# Side-chain replacements in a nanobody against a Bacillales transcriptional regulator

Target, a transcriptional regulator from Bacillales (possibly one domain of it): MTRQELQKLLTKKRTNLGYTHQEIADLLGTGITRQYYGMIEKGERRPSVNIAKKLGELLGINWTVFFE

Starting binder, a 126-residue nanobody: QVQLQESGGGLVQAGGSLRLSCAASGSSAIIINMGWYRQAPGKEREFVAGINILGDAKYADSVKGRFTISRDNAKNTVYLQMNSLKPEDTAVYYCAVGLKPYAAERAFAEENMDYWGQGTQVTVSS

Modelled complex:
Amino acid sequence: MTRQELQKLLTKKRTNLGYTHQEIADLLGTGITRQYYGMIEKGERRPSVNIAKKLGELLGINWTVFFE
Amino acid sequence: QVQLQESGGGLVQAGGSLRLSCAASGSSAIIINMGWYRQAPGKEREFVAGINILGDAKYADSVKGRFTISRDNAKNTVYLQMNSLKPEDTAVYYCAVGLKPYAAERAFAEENMDYWGQGTQVTVSS
Repeated sequence: MTRQELQKLLTKKRTNLGYTHQEIADLLGTGITRQYYGMIEKGERRPSVNIAKKLGELLGINWTVFFE
Repeated sequence: QVQLQESGGGLVQAGGSLRLSCAASGSSAIIINMGWYRQAPGKEREFVAGINILGDAKYADSVKGRFTISRDNAKNTVYLQMNSLKPEDTAVYYCAVGLKPYAAERAFAEENMDYWGQGTQVTVSS
């Protein structure tokens, strides 16, 4: 999956849930900023495996998409 | 439009166990936070345990080590396994759910729970 395809997918899943970057960061845990999540959503930063799995569960996607 | 149905309450002897269940129905939105609260006669309602959609659990100090919260996301159902029950655990137990993510320290504050069950009585005799 390309960076642009990943960004489109993540943005669509988050906005369909009605959550902001800050709200996603809050759910992901202590030390996760809205800026850090924003970089993941744009494909500018690869998440850790733990964060990827949490996002996969929350957004209903296969977490391995972050590592392809 | 979310409706919550608690079950599993009753009368039990001290040292015994009960398992509470709460099924949520009618929600088109994802249920992020699910929690259990209790109110004893003459006391304010208090937090017992909560669990988010990712499985992160939080417990009141008074129940740690004795109670275990879990959830089945496919059934929109939350459970409370209550072991080593004490007379002090006697209360009406309420299920509640929240639809928005919050930071862990605020996720289970009562003002952040959107829907509440009618409650189920738990009575622990000595």

The target site comprises the helical residues Leu17, Glu23, Ile24, Asp26, Leu27, Lys54, Glu57, Leu58 and Leu59, together with Gly18, Tyr19 and Gly60 in loops. It thus mixes hydrophobic side chains with charged ones, mostly acidic.

All structures and binding effects here, however plausible, are computed rather than measured. Each variant is compared with the parent, the best design up to that point. Replacements are always in the nanobody, which is numbered sequentially rather than by an antibody scheme. The first parent is the starting design, whose placement on the target is uncertain.

## 1. p.Pro101Tyr

With p.Pro101Tyr, the nanobody is predicted to bind the target more loosely. This CDR3 replacement exchanges a small ring that restrains the backbone for a large aromatic side chain. Neither design docks reliably, so contacts cannot explain the loss. Pro101 stays.

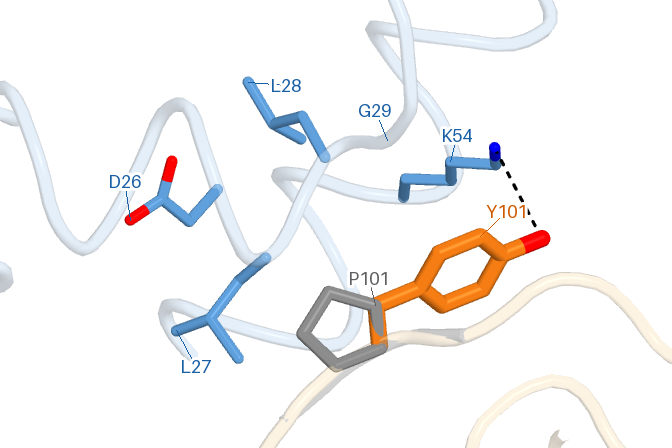
p.Pro101Tyr near target Asp26, Leu27 and Lys54, with the old binder laid onto the new pose (old side chain gray, new orange, target residues blue). Only one of the repeated predictions is pictured each time, with dashes for its possible hydrogen bonds; the text follows the consensus of the predictions, so the two can differ.

## 2. p.Leu99Met

The prediction for p.Leu99Met is affinity-neutral. Methionine preserves the hydrophobic character and approximate size of this CDR3 residue while removing its branch. The binding geometry remains unresolved, and the parent keeps Leu99.

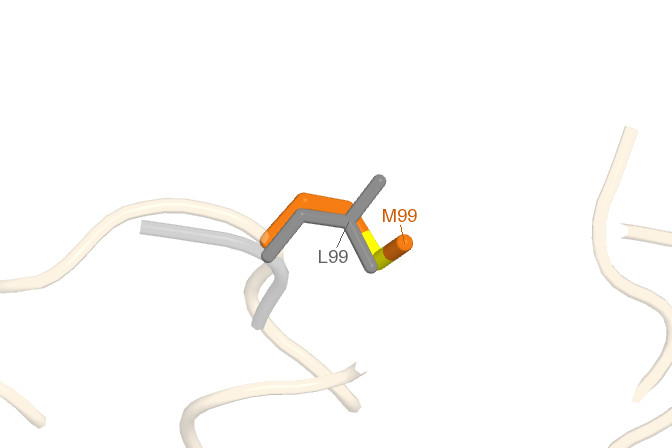
p.Leu99Met, with no target residue close enough to be drawn.

## 3. p.Leu54Pro

Modelling marks p.Leu54Pro as probably a worse binder. Proline shortens this CDR2 side chain, removes a backbone NH and restricts the loop. Any of these could matter, but there is no dependable pose to distinguish them. Leu54 is retained.

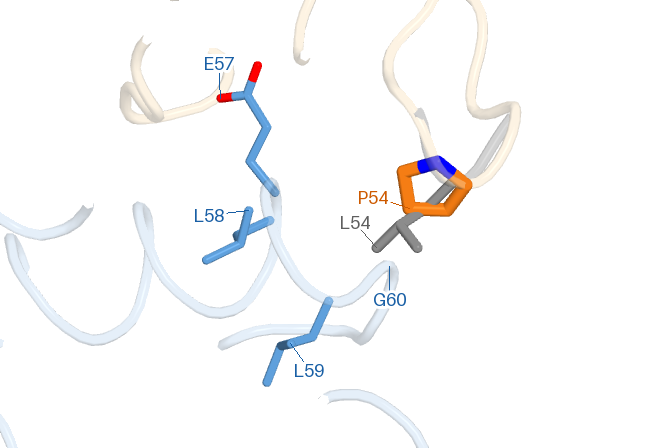
p.Leu54Pro near target Glu57, Leu58, Leu59 and Gly60, with the old binder laid onto the new pose.

## 4. p.Pro101Arg

For p.Pro101Arg, the computed result is a loss in binding relative to the parent. A positive charge might seem suited to an acidic site, yet it brings no convincing pose here. As with tyrosine, losing proline's restraint on CDR3 is a possible cost. The parent is unchanged.

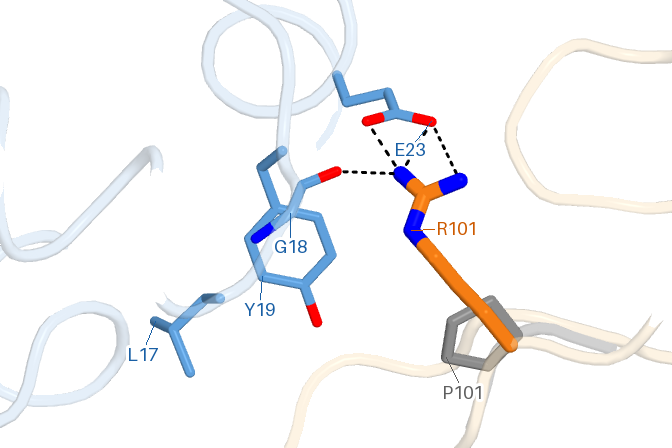
p.Pro101Arg near target Leu17, Gly18, Tyr19 and Glu23, with the old binder laid onto the new pose.

## 5. p.Pro101Leu

The predicted effect of p.Pro101Leu on binding is detrimental, and docking is still uncertain. Aromatic, charged and aliphatic replacements all fall short, which suggests that proline's compact shape or rigidity matters more than hydrophobicity alone. Pro101 remains.

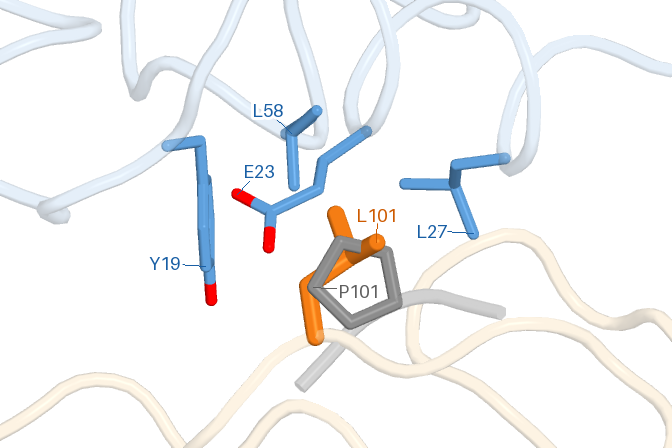
p.Pro101Leu beside target Tyr19, Glu23, Leu27 and Leu58.

## 6. p.Ile30Val

Applied to the parent, p.Ile30Val is expected to be binding-neutral. It trims one carbon from a branched CDR1 side chain and offers no new chemistry. No trustworthy contacts emerge, and the replacement is not kept.

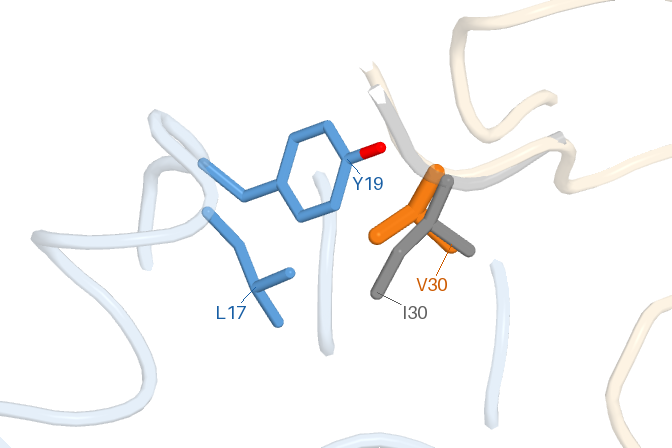
p.Ile30Val beside target Leu17 and Tyr19.

## 7. p.Leu54Met

The p.Leu54Met variant is predicted to bind more loosely than the parent. Methionine is hydrophobic and spares the backbone proline's constraints, so leucine's branched shape may itself matter in CDR2. No reliable pose is available to check this inference. Leu54 stays.

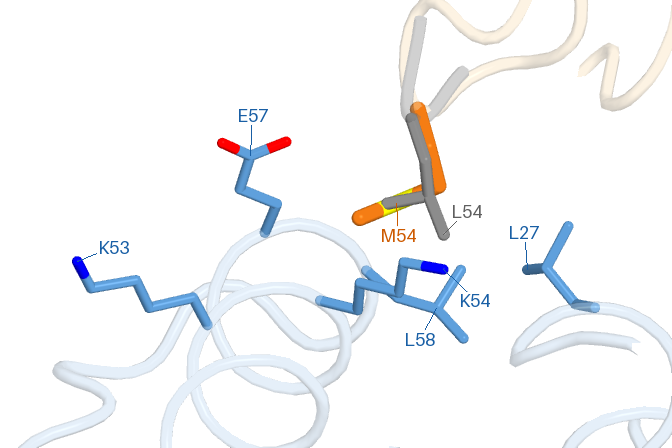
p.Leu54Met beside target Leu27, Lys54, Glu57 and Leu58.

## 8. p.Ile53Ala

The calculation classes p.Ile53Ala as affinity-reducing. Cutting this CDR2 side chain to a methyl group removes nonpolar surface that could support the loop or meet the target. Both placements are too uncertain to say which, and Ile53 is retained.

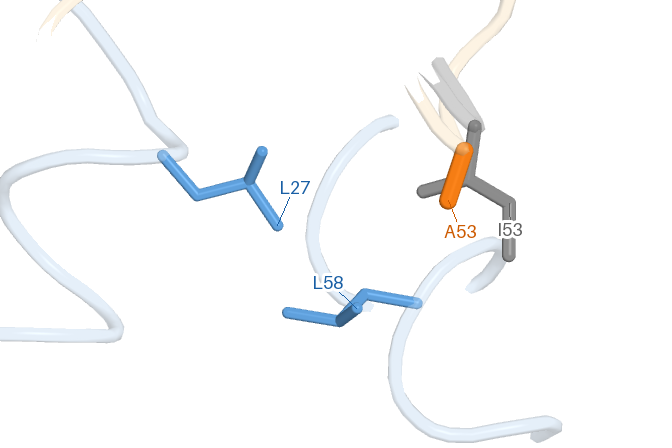
p.Ile53Ala beside target Leu27 and Leu58.

## 9. p.Asn52Val

By prediction, p.Asn52Val is probably a worse binder. Valine lacks the hydrogen-bonding amide with which asparagine often shapes a loop such as CDR2. With docking unresolved, that explanation is speculative. The starting design remains the parent.

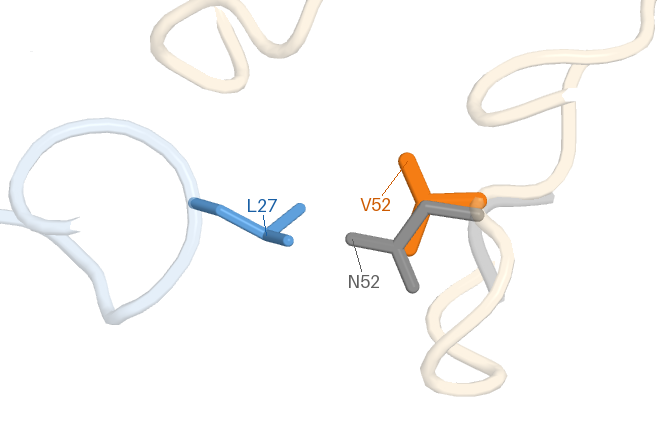
p.Asn52Val beside target Leu27.

## 10. p.Ile30Arg

For p.Ile30Arg, the computed result is a gain in binding over the parent. Whereas the Ile30 design has no settled placement, this one docks with confidence. Arg30 in CDR1 rests against target Leu17 and hydrogen-bonds to the backbone of target Glu57 and Leu58.

Those two residues lie near the end of a helix, where carbonyl oxygens are often free to accept hydrogen bonds. Arginine plausibly suits this spot because its long stem can cover a leucine while its tip donates those bonds, which neither isoleucine nor valine can do. This variant becomes the parent.

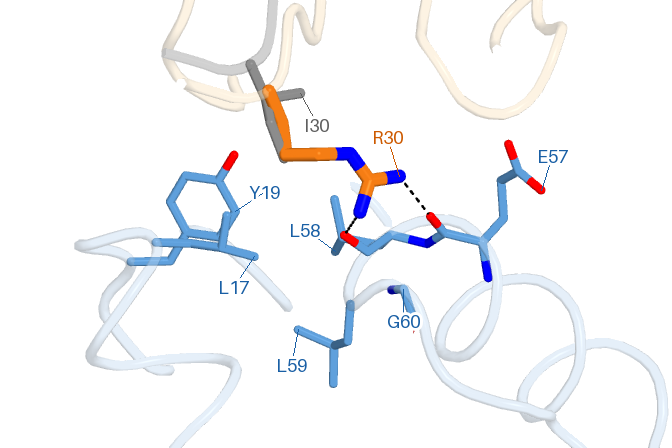
p.Ile30Arg beside target Leu17, Tyr19, Glu57 and Leu58.

## 11. p.Ala103Pro

The modelled effect of p.Ala103Pro on binding is neutral. Alanine and proline at this CDR3 position both lie against target Asp26. Either small side chain apparently serves, with no evident benefit from a stiffer backbone. The parent keeps Ala103.

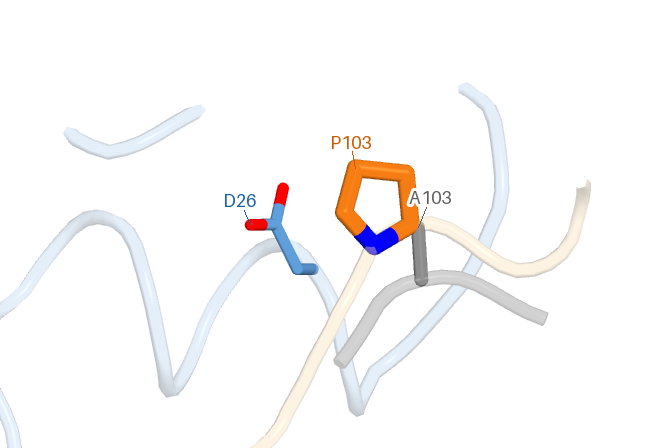
p.Ala103Pro beside target Asp26.

## 12. p.Leu54Asp

Applied to the parent, p.Leu54Asp is predicted to disfavor binding strongly. The nanobody's Leu54 nestles against target Leu27, Lys54 and Glu57, whereas the aspartate variant no longer docks reliably.

Leucine can cover both another leucine and the hydrocarbon stems of charged residues. Aspartate would bring a carboxylate beside Leu27 and the like-charged Glu57, a cost that the nearby lysine apparently cannot offset. Together with the proline and methionine results, this suggests a need for both nonpolar character and leucine's shape. Leu54 stays.

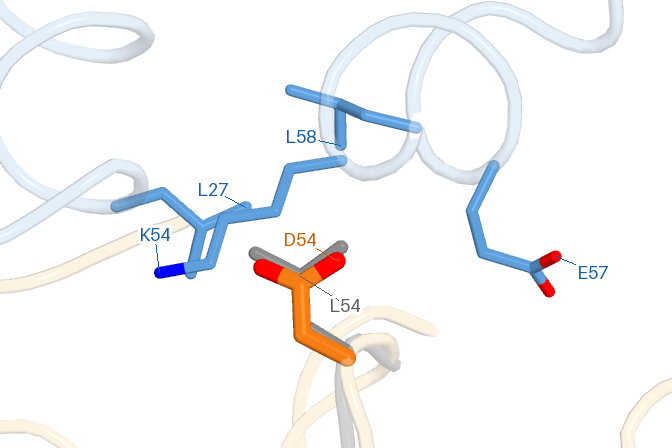
p.Leu54Asp near target Leu27, Lys54, Glu57 and Leu58, with the variant laid onto the earlier design's pose.

## 13. p.Lys100Ser

With p.Lys100Ser, predicted binding is looser. Lys100 in CDR3 forms a salt bridge with target Glu23, and with serine the whole pose becomes uncertain. Serine is short and uncharged, so the loss of that ion pair is a likely cause. Lys100 is retained.

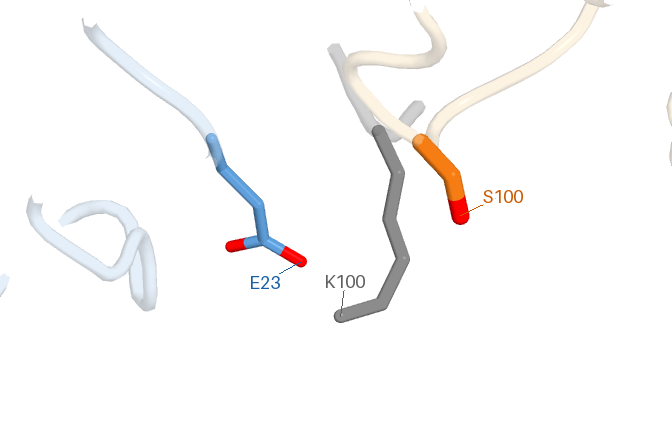
p.Lys100Ser beside target Glu23.

## 14. p.Tyr102Arg

The prediction for p.Tyr102Arg is strongly affinity-enhancing. Both side chains at this CDR3 position only graze target Asp26 and Leu27. Elsewhere, the nanobody's Lys100 gains a hydrogen bond to the backbone of target Gly18, while its Ile32 loses its packing against target Tyr19.

The contacts at position 102 do not explain so large a gain. Longer-range attraction to the acidic surface or a small shift in CDR3 may contribute. The new parent carries p.Ile30Arg/p.Tyr102Arg.

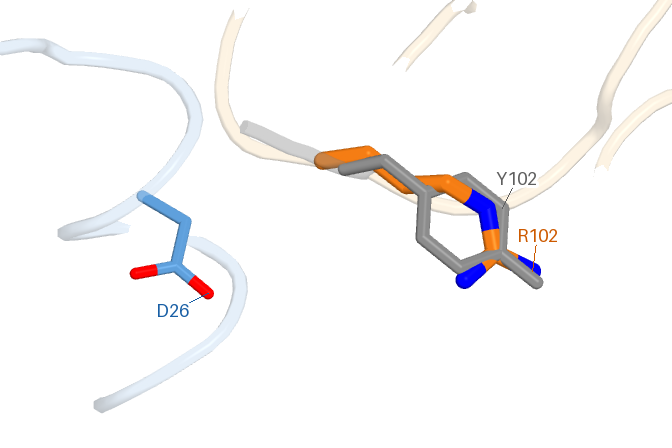
p.Tyr102Arg beside target Asp26.

## 15. p.Arg30Asn

Modelling marks p.Arg30Asn as probably a worse binder. Asn30 hydrogen-bonds to target Tyr19 but gives up arginine's packing on Leu17 and its bonds to the Glu57 and Leu58 backbone. The nanobody's Ile32 also loses its packing against target Leu27, and Lys100 loses its bond to Gly18.

Hydrogen bonding alone therefore seems insufficient here. Arginine's reach, and perhaps its charge, appear to help seat the wider interface. Arg30 stays.

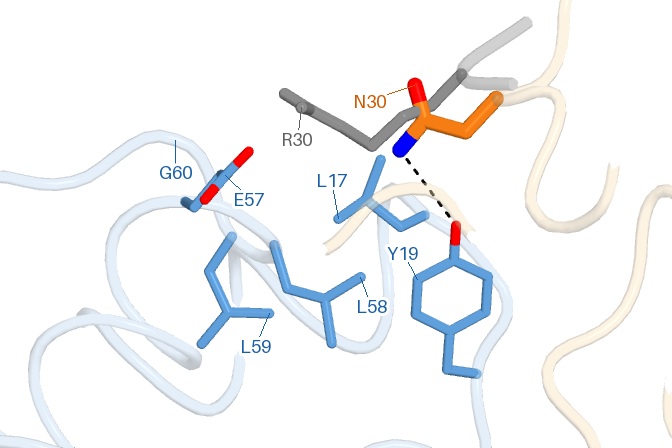
p.Arg30Asn beside target Leu17, Tyr19, Glu57 and Leu58.

## 16. p.Ile32Val

For p.Ile32Val, the computed result is a gain in binding over the parent. Ile32 in CDR1 presses against target Leu27, whereas the smaller valine only brushes Tyr19, Leu27 and Leu58. Meanwhile, the nanobody's Pro101 gains packing against target Leu58, and Ala103 loses its packing against Asp26.

Removing one carbon may let CDR3 settle more fully onto the hydrophobic patch, so that less contact at one position improves the overall fit. The replacement is carried forward.

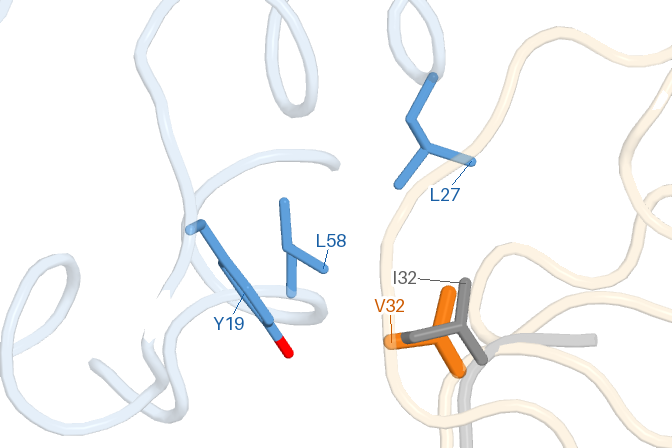
p.Ile32Val beside target Tyr19, Leu27 and Leu58.

## The final design

The best design overall is p.Ile30Arg/p.Ile32Val/p.Tyr102Arg. It has a confidently modelled interface and is predicted to bind far better than the starting nanobody.

Final sequence: QVQLQESGGGLVQAGGSLRLSCAASGSSARIVNMGWYRQAPGKEREFVAGINILGDAKYADSVKGRFTISRDNAKNTVYLQMNSLKPEDTAVYYCAVGLKPRAAERAFAEENMDYWGQGTQVTVSS

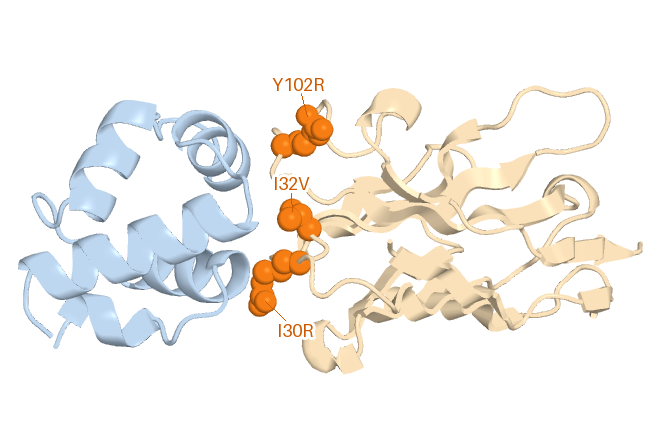
The whole final complex, with the target pale blue, the binder pale orange and the side chains that differ from the start as orange spheres.

## What this target wants from a binder

The predictions favor a closely fitted nonpolar center. Binder Pro101 covers target Tyr19, Glu23, Leu27 and Leu58; Ile53 meets Glu57 and Leu58; and Leu54 meets Leu27, Lys54 and Glu57. Beside them, position 32 does better with valine than with isoleucine.

Around that center, the predictions favor long, positively charged side chains. Binder Arg30 lies on target Leu17 and bonds to the backbone of Glu57 and Leu58, while Lys100 pairs with Glu23 and bonds to the backbone of Gly18. Arginine is also strongly preferred to tyrosine at 102, despite little direct contact. A salt bridge from binder Arg106 to Asp26 and a hydrogen bond from framework Asn73 to Glu57 complete the modelled interface, though neither position is tested by replacement.

Above all, the predictions argue against aspartate at binder position 54, and also against short side chains at 30 and 100. Replacing Pro101, Ile53 or Asn52, or putting proline or methionine at 54, is disfavored too, although that evidence comes from designs with uncertain poses. Positive charge appears to help only where it fits: arginine is favored at 30 and 102, but not in place of Pro101.